The binder, a nanobody, covers a patch of strands and loops on a putative restriction endonuclease domain-containing protein from Actinomycetes. The surface is largely nonpolar, with charged side chains scattered around it.

Target sequence: MSWEELEKLPEEIAAQIELWDRRVVWVRRGPGEHQLAMRRLTHEIEQGARADMASHSERCWRVNLETNVFFGHTGKSDFVTPDFLVHRCLPPGADVRAADTVLVGEVLSPSNTPGEVEAKKARYASAGIPSYWEVELKSDLTGIGAIRVYILEIGYAELPPGVRPLRSSNYLLAGEWSPDSALGVSFPYPFAIEIAWSALVF

Starting nanobody: EVQLVESGGGLVQTGDSLRLSCAASGSDAEPIIMAWFRQAPGKQRELVARVFLNGDKNYADFAKVRFTISRDTAKQTVYLQMSSLRPEDTAVYYCAVFAEGGYYWGQGTQVTVSS

Predicted structure:
Amino acid sequence: MSWEELEKLPEEIAAQIELWDRRVVWVRRGPGEHQLAMRRLTHEIEQGARADMASHSERCWRVNLETNVFFGHTGKSDFVTPDFLVHRCLPPGADVRAADTVLVGEVLSPSNTPGEVEAKKARYASAGIPSYWEVELKSDLTGIGAIRVYILEIGYAELPPGVRPLRSSNYLLAGEWSPDSALGVSFPYPFAIEIAWSALVF
Amino acid sequence: EVQLVESGGGLVQTGDSLRLSCAASGSDAEPIIMAWFRQAPGKQRELVARVFLNGDKNYADFAKVRFTISRDTAKQTVYLQMSSLRPEDTAVYYCAVFAEGGYYWGQGTQVTVSS
Repeated sequence: MSWEELEKLPEEIAAQIELWDRRVVWVRRGPGEHQLAMRRLTHEIEQGARADMASHSERCWRVNLETNVFFGHTGKSDFVTPDFLVHRCLPPGADVRAADTVLVGEVLSPSNTPGEVEAKKARYASAGIPSYWEVELKSDLTGIGAIRVYILEIGYAELPPGVRPLRSSNYLLAGEWSPDSALGVSFPYPFAIEIAWSALVF
Repeated sequence: EVQLVESGGGLVQTGDSLRLSCAASGSDAEPIIMAWFRQAPGKQRELVARVFLNGDKNYADFAKVRFTISRDTAKQTVYLQMSSLRPEDTAVYYCAVFAEGGYYWGQGTQVTVSS
């Protein structure tokens, strides 16, 4: 299915679709706890983004929720819709592209299968997005149970022109936190991010 | 902006040891990953070893026995101790880091192992 064909669908149906290699991928709406986790996390990540921009006039960040990320270089194309993301500032009205995106995050629901999770993670890695956050809700939905932060493997992301990797792109686990972590989340990419667990409580 | 200064390369004989060093500067945050890659003439650049901020390490199969990666967090420096060097280890060795601002590469240091 092309983007043009997607635009012909009823709006309710189109809003539940991603395009992967011109194939329709259905996305389910999560419970209210899913939305709450996304809002808590993006609020804290945005504090880090604003502090970074206040200290570095050459840097410009946007922290967004549920924004289409297009994989093509121009026009509308295959896309995914991350739960949350950080991308470089863009001209007004410009589409967000994978090349502009430095962090994507997914809040996992109990209904997600491991296969679905790994497929989307691999899609982000193959798109060259430097960081992937995986947020796991507790099974009883009372809060966030774990946060895992992955970084794109260095050797595959920055090969010389005309050189193709022998292996597919891969994410490396670079940090993992749970409510038992004494100091909360601390991670220095794409900017300094410091999140107390108390800020993430439901 | 992160800057990488590599040192320790040179010409050695089969069986010798060398220690490569790479100092990272220009950022207040410690690099998340520090790594060594190598590129032999006519070959693709390949991972030798990497070390994460938490101290975890990964080695390429050819390096697991003979090479040791380590980092000094106080100096923001990564080391590669190479032992029992062989002619097939001849390559340009590159320091690489993932840090604030993304990926950074050193200019490389030549290691030549003679028969």

Nothing here is measured: structures and binding effects alike come from computer prediction. Numbering is sequential along each chain, not an antibody scheme. Each mutant carries swaps in the binder and is compared with the reference, the leading design at that point.

## Tryptophan at 50

How does Arg50→Trp compare with the reference in predicted affinity? It falls far short. In CDR2, Arg50 forms a salt bridge with target Glu153 and rests against target Leu172. Tryptophan cannot pair charges, and the mutant has no reliable placement.

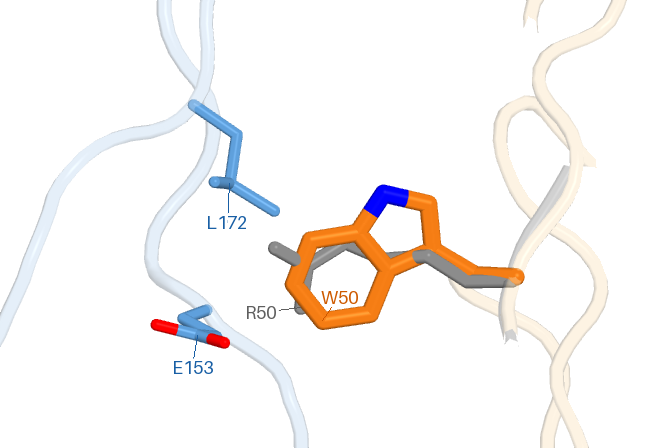
Arg50→Trp overlaid on the earlier pose near Glu153 and Leu172, with the old side chain gray, the new orange and target residues blue. Only one of the repeated predictions is pictured each time, with dashes for its possible hydrogen bonds; only those that persist from model to model count as bonds in the text.

## Glutamate at 52

Is Phe52→Glu a gain, a loss or neutral? A predicted loss. Phe52, in CDR2, lies against target Leu172, while the mutant's pose is uncertain. A charge probably suits this greasy neighbor poorly.

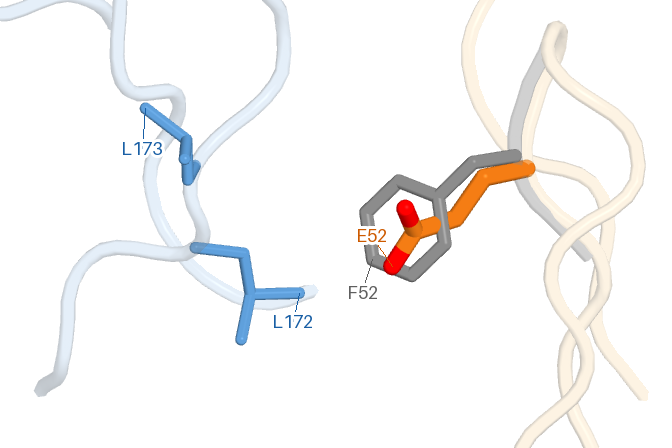
Phe52→Glu beside target Leu172 and Leu173.

## Alanine at 50

Does Arg50→Ala improve recognition of the target? No, predicted recognition worsens sharply. Alanine has neither the charge for target Glu153 nor arginine's reach toward Leu172, and no dependable pose emerges.

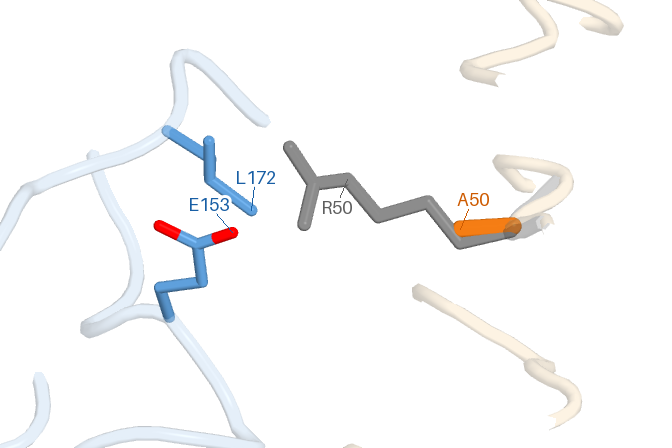
Arg50→Ala overlaid on the earlier pose near target Glu153 and Leu172.

## Phenylalanine at 29

Where does Ala29→Phe stand against the reference? Its predicted affinity is lower. Ala29, in CDR1, only grazes target Pro188. A ring may not fit there, though the mutant's uncertain pose leaves that open.

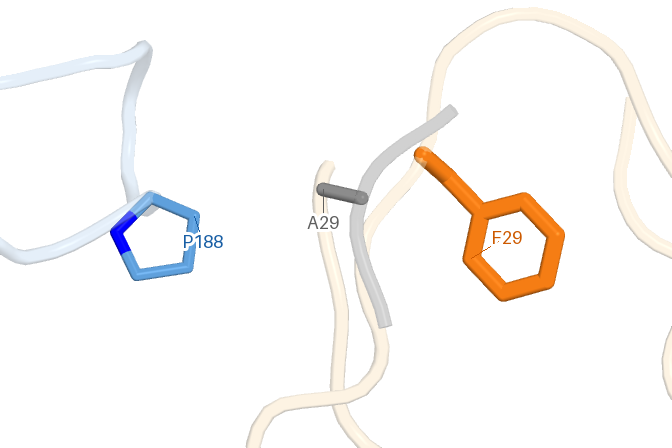
Ala29→Phe beside target Pro188.

## Tyrosine at 50

Does Arg50→Tyr count as gain, loss or neutral? A large predicted loss, again without a trustworthy pose. Small and aromatic replacements all fare badly, suggesting that the salt bridge to target Glu153 matters more than bulk against Leu172.

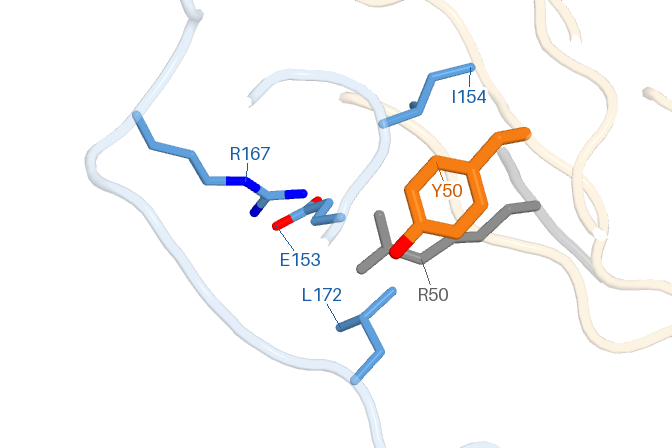
Arg50→Tyr near target Glu153, Ile154, Arg167 and Leu172.

## Leucine at 32

Is the target better recognized with Ile32→Leu? No, recognition is predicted to worsen. Ile32, in CDR1, nestles against target Phe187 and Pro188, but the mutant cannot be placed reliably. Leucine is equally large and greasy, so branching probably matters.

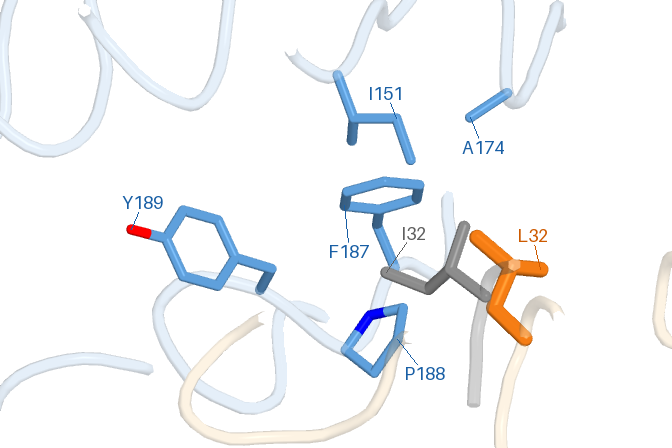
Ile32→Leu near target Ile151, Ala174, Phe187, Pro188 and Tyr189.

## Proline at 30, leucine at 33

How does Glu30→Pro + Ile33→Leu compare in affinity? It is predicted to outperform the reference, and takes its place. In CDR1, Pro30 brushes target Pro188 just as glutamate does. Leu33 keeps isoleucine's contact with target Ile151 but gives up Ile154. Proline might stiffen the loop, but the contacts do not explain the gain, and neither swap can be credited alone.

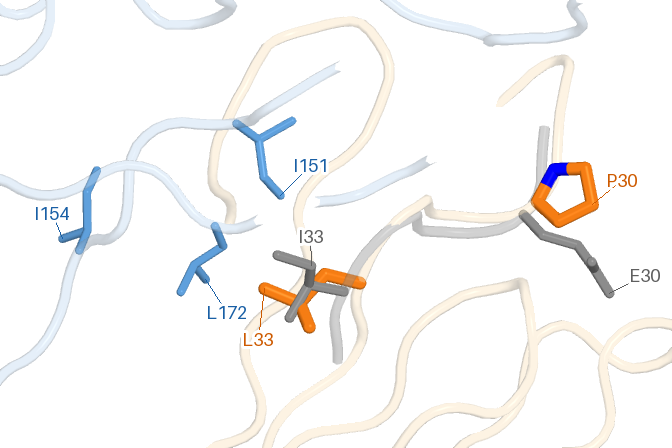
Glu30→Pro + Ile33→Leu, with target Ile151, Ile154 and Leu172.

## Tryptophan at 52

Gain, loss or neutral for Phe52→Trp? A predicted loss. Phe52 now meets target Leu172 and Ala174, and tryptophan adds Ile151 and Leu173. Wider contact need not mean a better fit, and the larger ring may crowd the site.

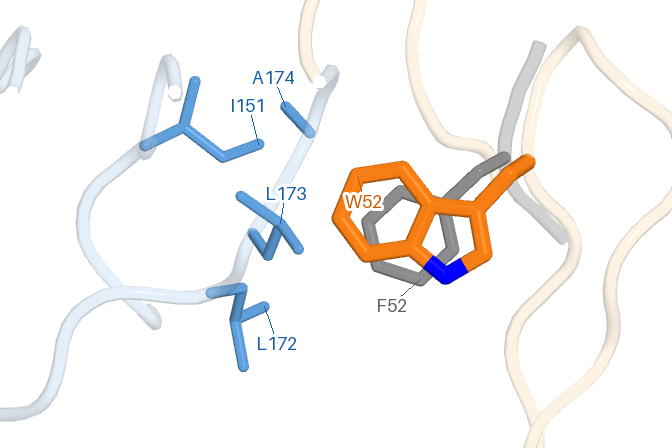
Phe52→Trp near target Ile151, Leu172, Leu173 and Ala174.

## Tyrosine at 99

Does Ala99→Tyr improve recognition? No, the prediction is much worse. Ala99, in CDR3, skims target Tyr189, whereas the mutant finds no convincing pose. The loop may lack room for a ring.

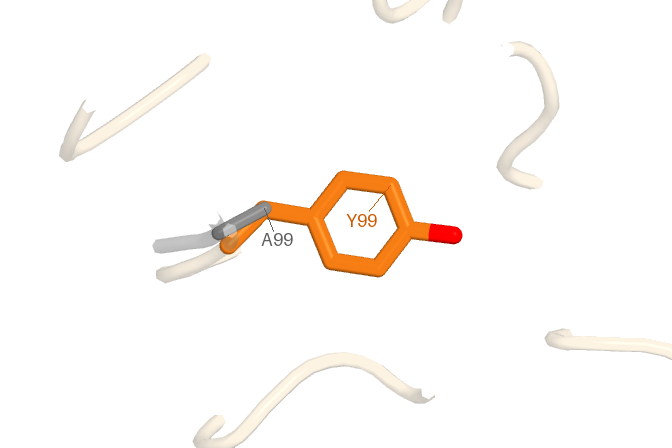
Ala99→Tyr, with no target residue close enough to draw.

## Lysine at 102

How does Gly102→Lys fare against the reference? It comes out ahead in predicted affinity and is carried forward. Gly102, in CDR3, grazes target Tyr189, while lysine makes no lasting contact. The pose shifts: binder Ile32 gains target Ile151, and binder Leu53 gains Pro188. Meanwhile, binder Phe98 leaves target Tyr189, and binder Glu100 loses its salt bridge to target Arg59. The benefit seems indirect, perhaps through better seating of CDR1 and CDR2.

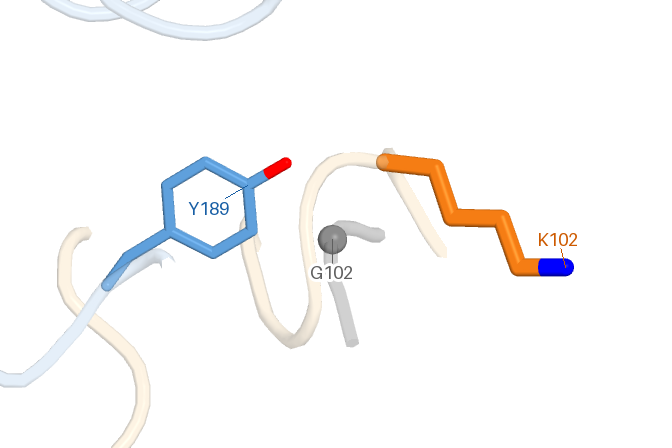
Gly102→Lys, with target Tyr189.

## Threonine at 103

Is Tyr103→Thr a gain, a loss or neutral? A large predicted loss. Tyr103, in CDR3, hydrogen-bonds to the backbone of target Leu152 and Ile154 and lies against Glu153 and Ile154. Threonine retains only side-chain packing with Ile154, which binder Leu33 now also reaches. It is probably too short to replace the ring and its bonds.

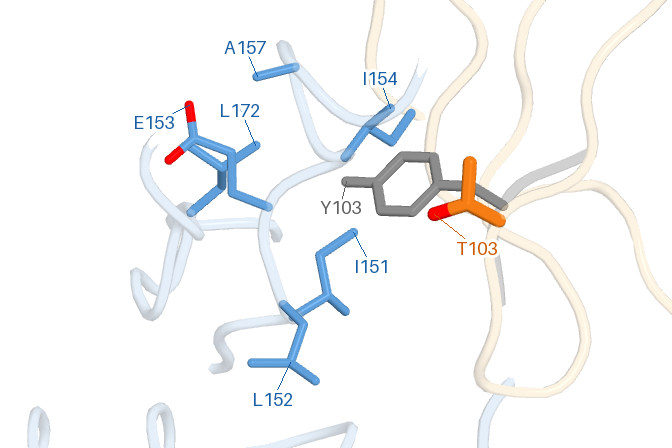
Tyr103→Thr near target Ile151, Leu152, Glu153, Ile154, Ala157 and Leu172.

## Alanine at 101

Does Gly101→Ala sharpen recognition? No, predicted recognition drops steeply. Gly101, in CDR3, lightly meets target Pro130 and Tyr189. Alanine presses against Tyr189, and binder Phe98 regains that residue too. These added contacts leave the loss unexplained; the loop may need glycine's backbone freedom.

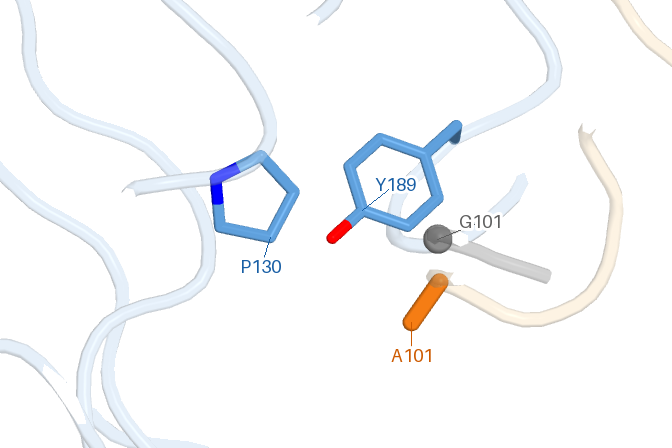
Gly101→Ala beside target Pro130 and Tyr189.

## Aspartate at 53

How does Leu53→Asp compare with the reference? Its predicted affinity is far lower. Leu53, in CDR2, covers target Pro188, and the mutant has no reliable pose. Burying aspartate against proline would likely cost it water without providing a charged partner.

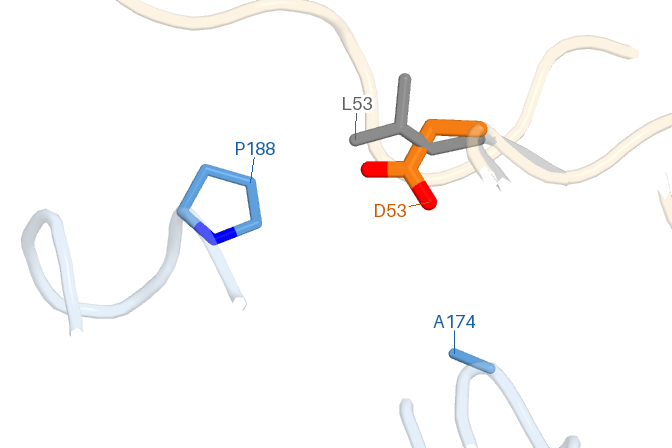
Leu53→Asp overlaid on the earlier pose near target Ala174 and Pro188.

## Leucine at 52

Would you call Phe52→Leu a gain, a loss or neutral? A predicted gain, and the new reference. Phenylalanine's firm contacts with target Leu172 and Ala174 give way to light ones with Leu172, Leu173 and Ala174. Alongside glutamate and tryptophan, this suggests a preference for a nonpolar side chain of modest size.

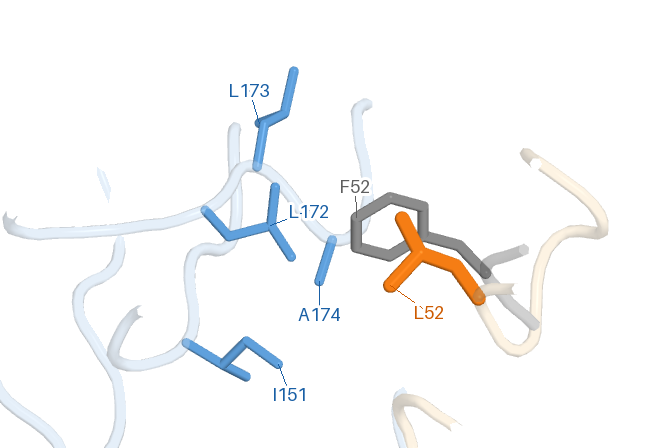
Phe52→Leu near target Ile151, Leu172, Leu173 and Ala174.

## Lysine at 56

Does Asp56→Lys improve recognition? Yes, predicted recognition improves, and the swap is kept. Neither side chain at this CDR2 position holds a steady target contact. Elsewhere, binder Asn54 gains a hydrogen bond to the backbone of target Ala174, while binder Arg50 approaches the like-charged target Arg167. The new bond may outweigh that repulsion.

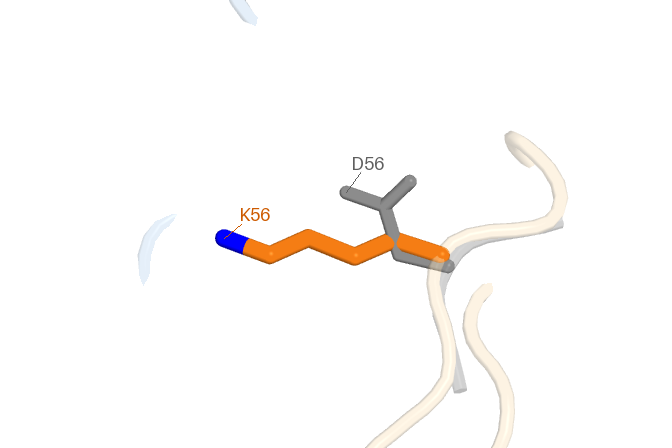
Asp56→Lys, with no target residue close enough to draw.

## Alanine at 32

Where does Ile32→Ala stand relative to the reference? Far behind in predicted affinity. Ile32 by now contacts target Ile151, Phe187, Pro188 and Tyr189. Alanine probably leaves this hydrophobic cluster unfilled, and the pose becomes uncertain. As with leucine, isoleucine's particular shape seems to be missed.

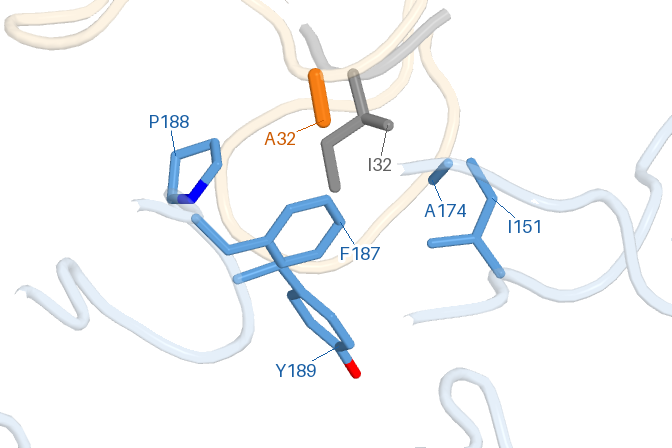
Ile32→Ala near target Ile151, Ala174, Phe187, Pro188 and Tyr189.

## What the predictions favor

The best design carries Glu30→Pro + Ile33→Leu + Phe52→Leu + Asp56→Lys + Gly102→Lys. It is predicted to bind far better than the start, with a confidently modelled interface.

Final nanobody: EVQLVESGGGLVQTGDSLRLSCAASGSDAPPILMAWFRQAPGKQRELVARVLLNGKKNYADFAKVRFTISRDTAKQTVYLQMSSLRPEDTAVYYCAVFAEGKYYWGQGTQVTVSS

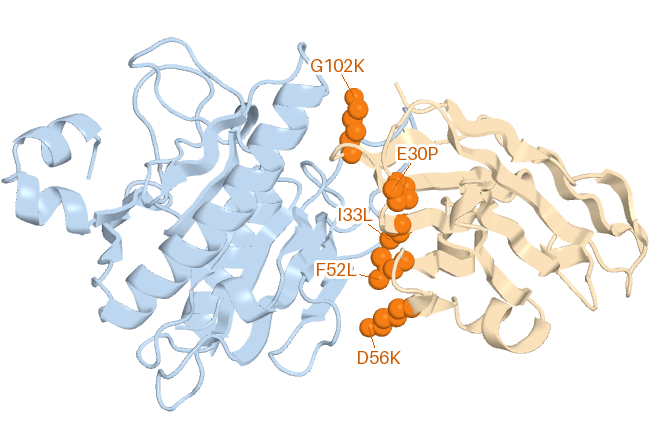
The final complex, with the target pale blue, the binder pale orange and side chains differing from the start as orange spheres.

The predictions favor hydrophobic side chains of the proper shape: isoleucine at binder position 32 against target Ile151, Phe187, Pro188 and Tyr189, leucine at 53 over Pro188, and leucine at 52 beside Ala174. They also favor two polar anchors, binder Arg50 paired with target Glu153 and binder Tyr103 bonded to the backbone of Leu152 and Ile154. Lysines at binder positions 56 and 102 appear to help indirectly.

Other modelled contacts go untested, including binder Asp28 with target His56 and Arg59, binder Phe98 with Ile151, and framework Phe37 and Trp105 with Ile154.

In the binder, the predictions argue against acidic residues at 52 or 53, large rings at 29, 52 or 99, replacing Gly101, and giving up Ile32, Arg50 or Tyr103. On this surface, fit appears to matter more than added contact.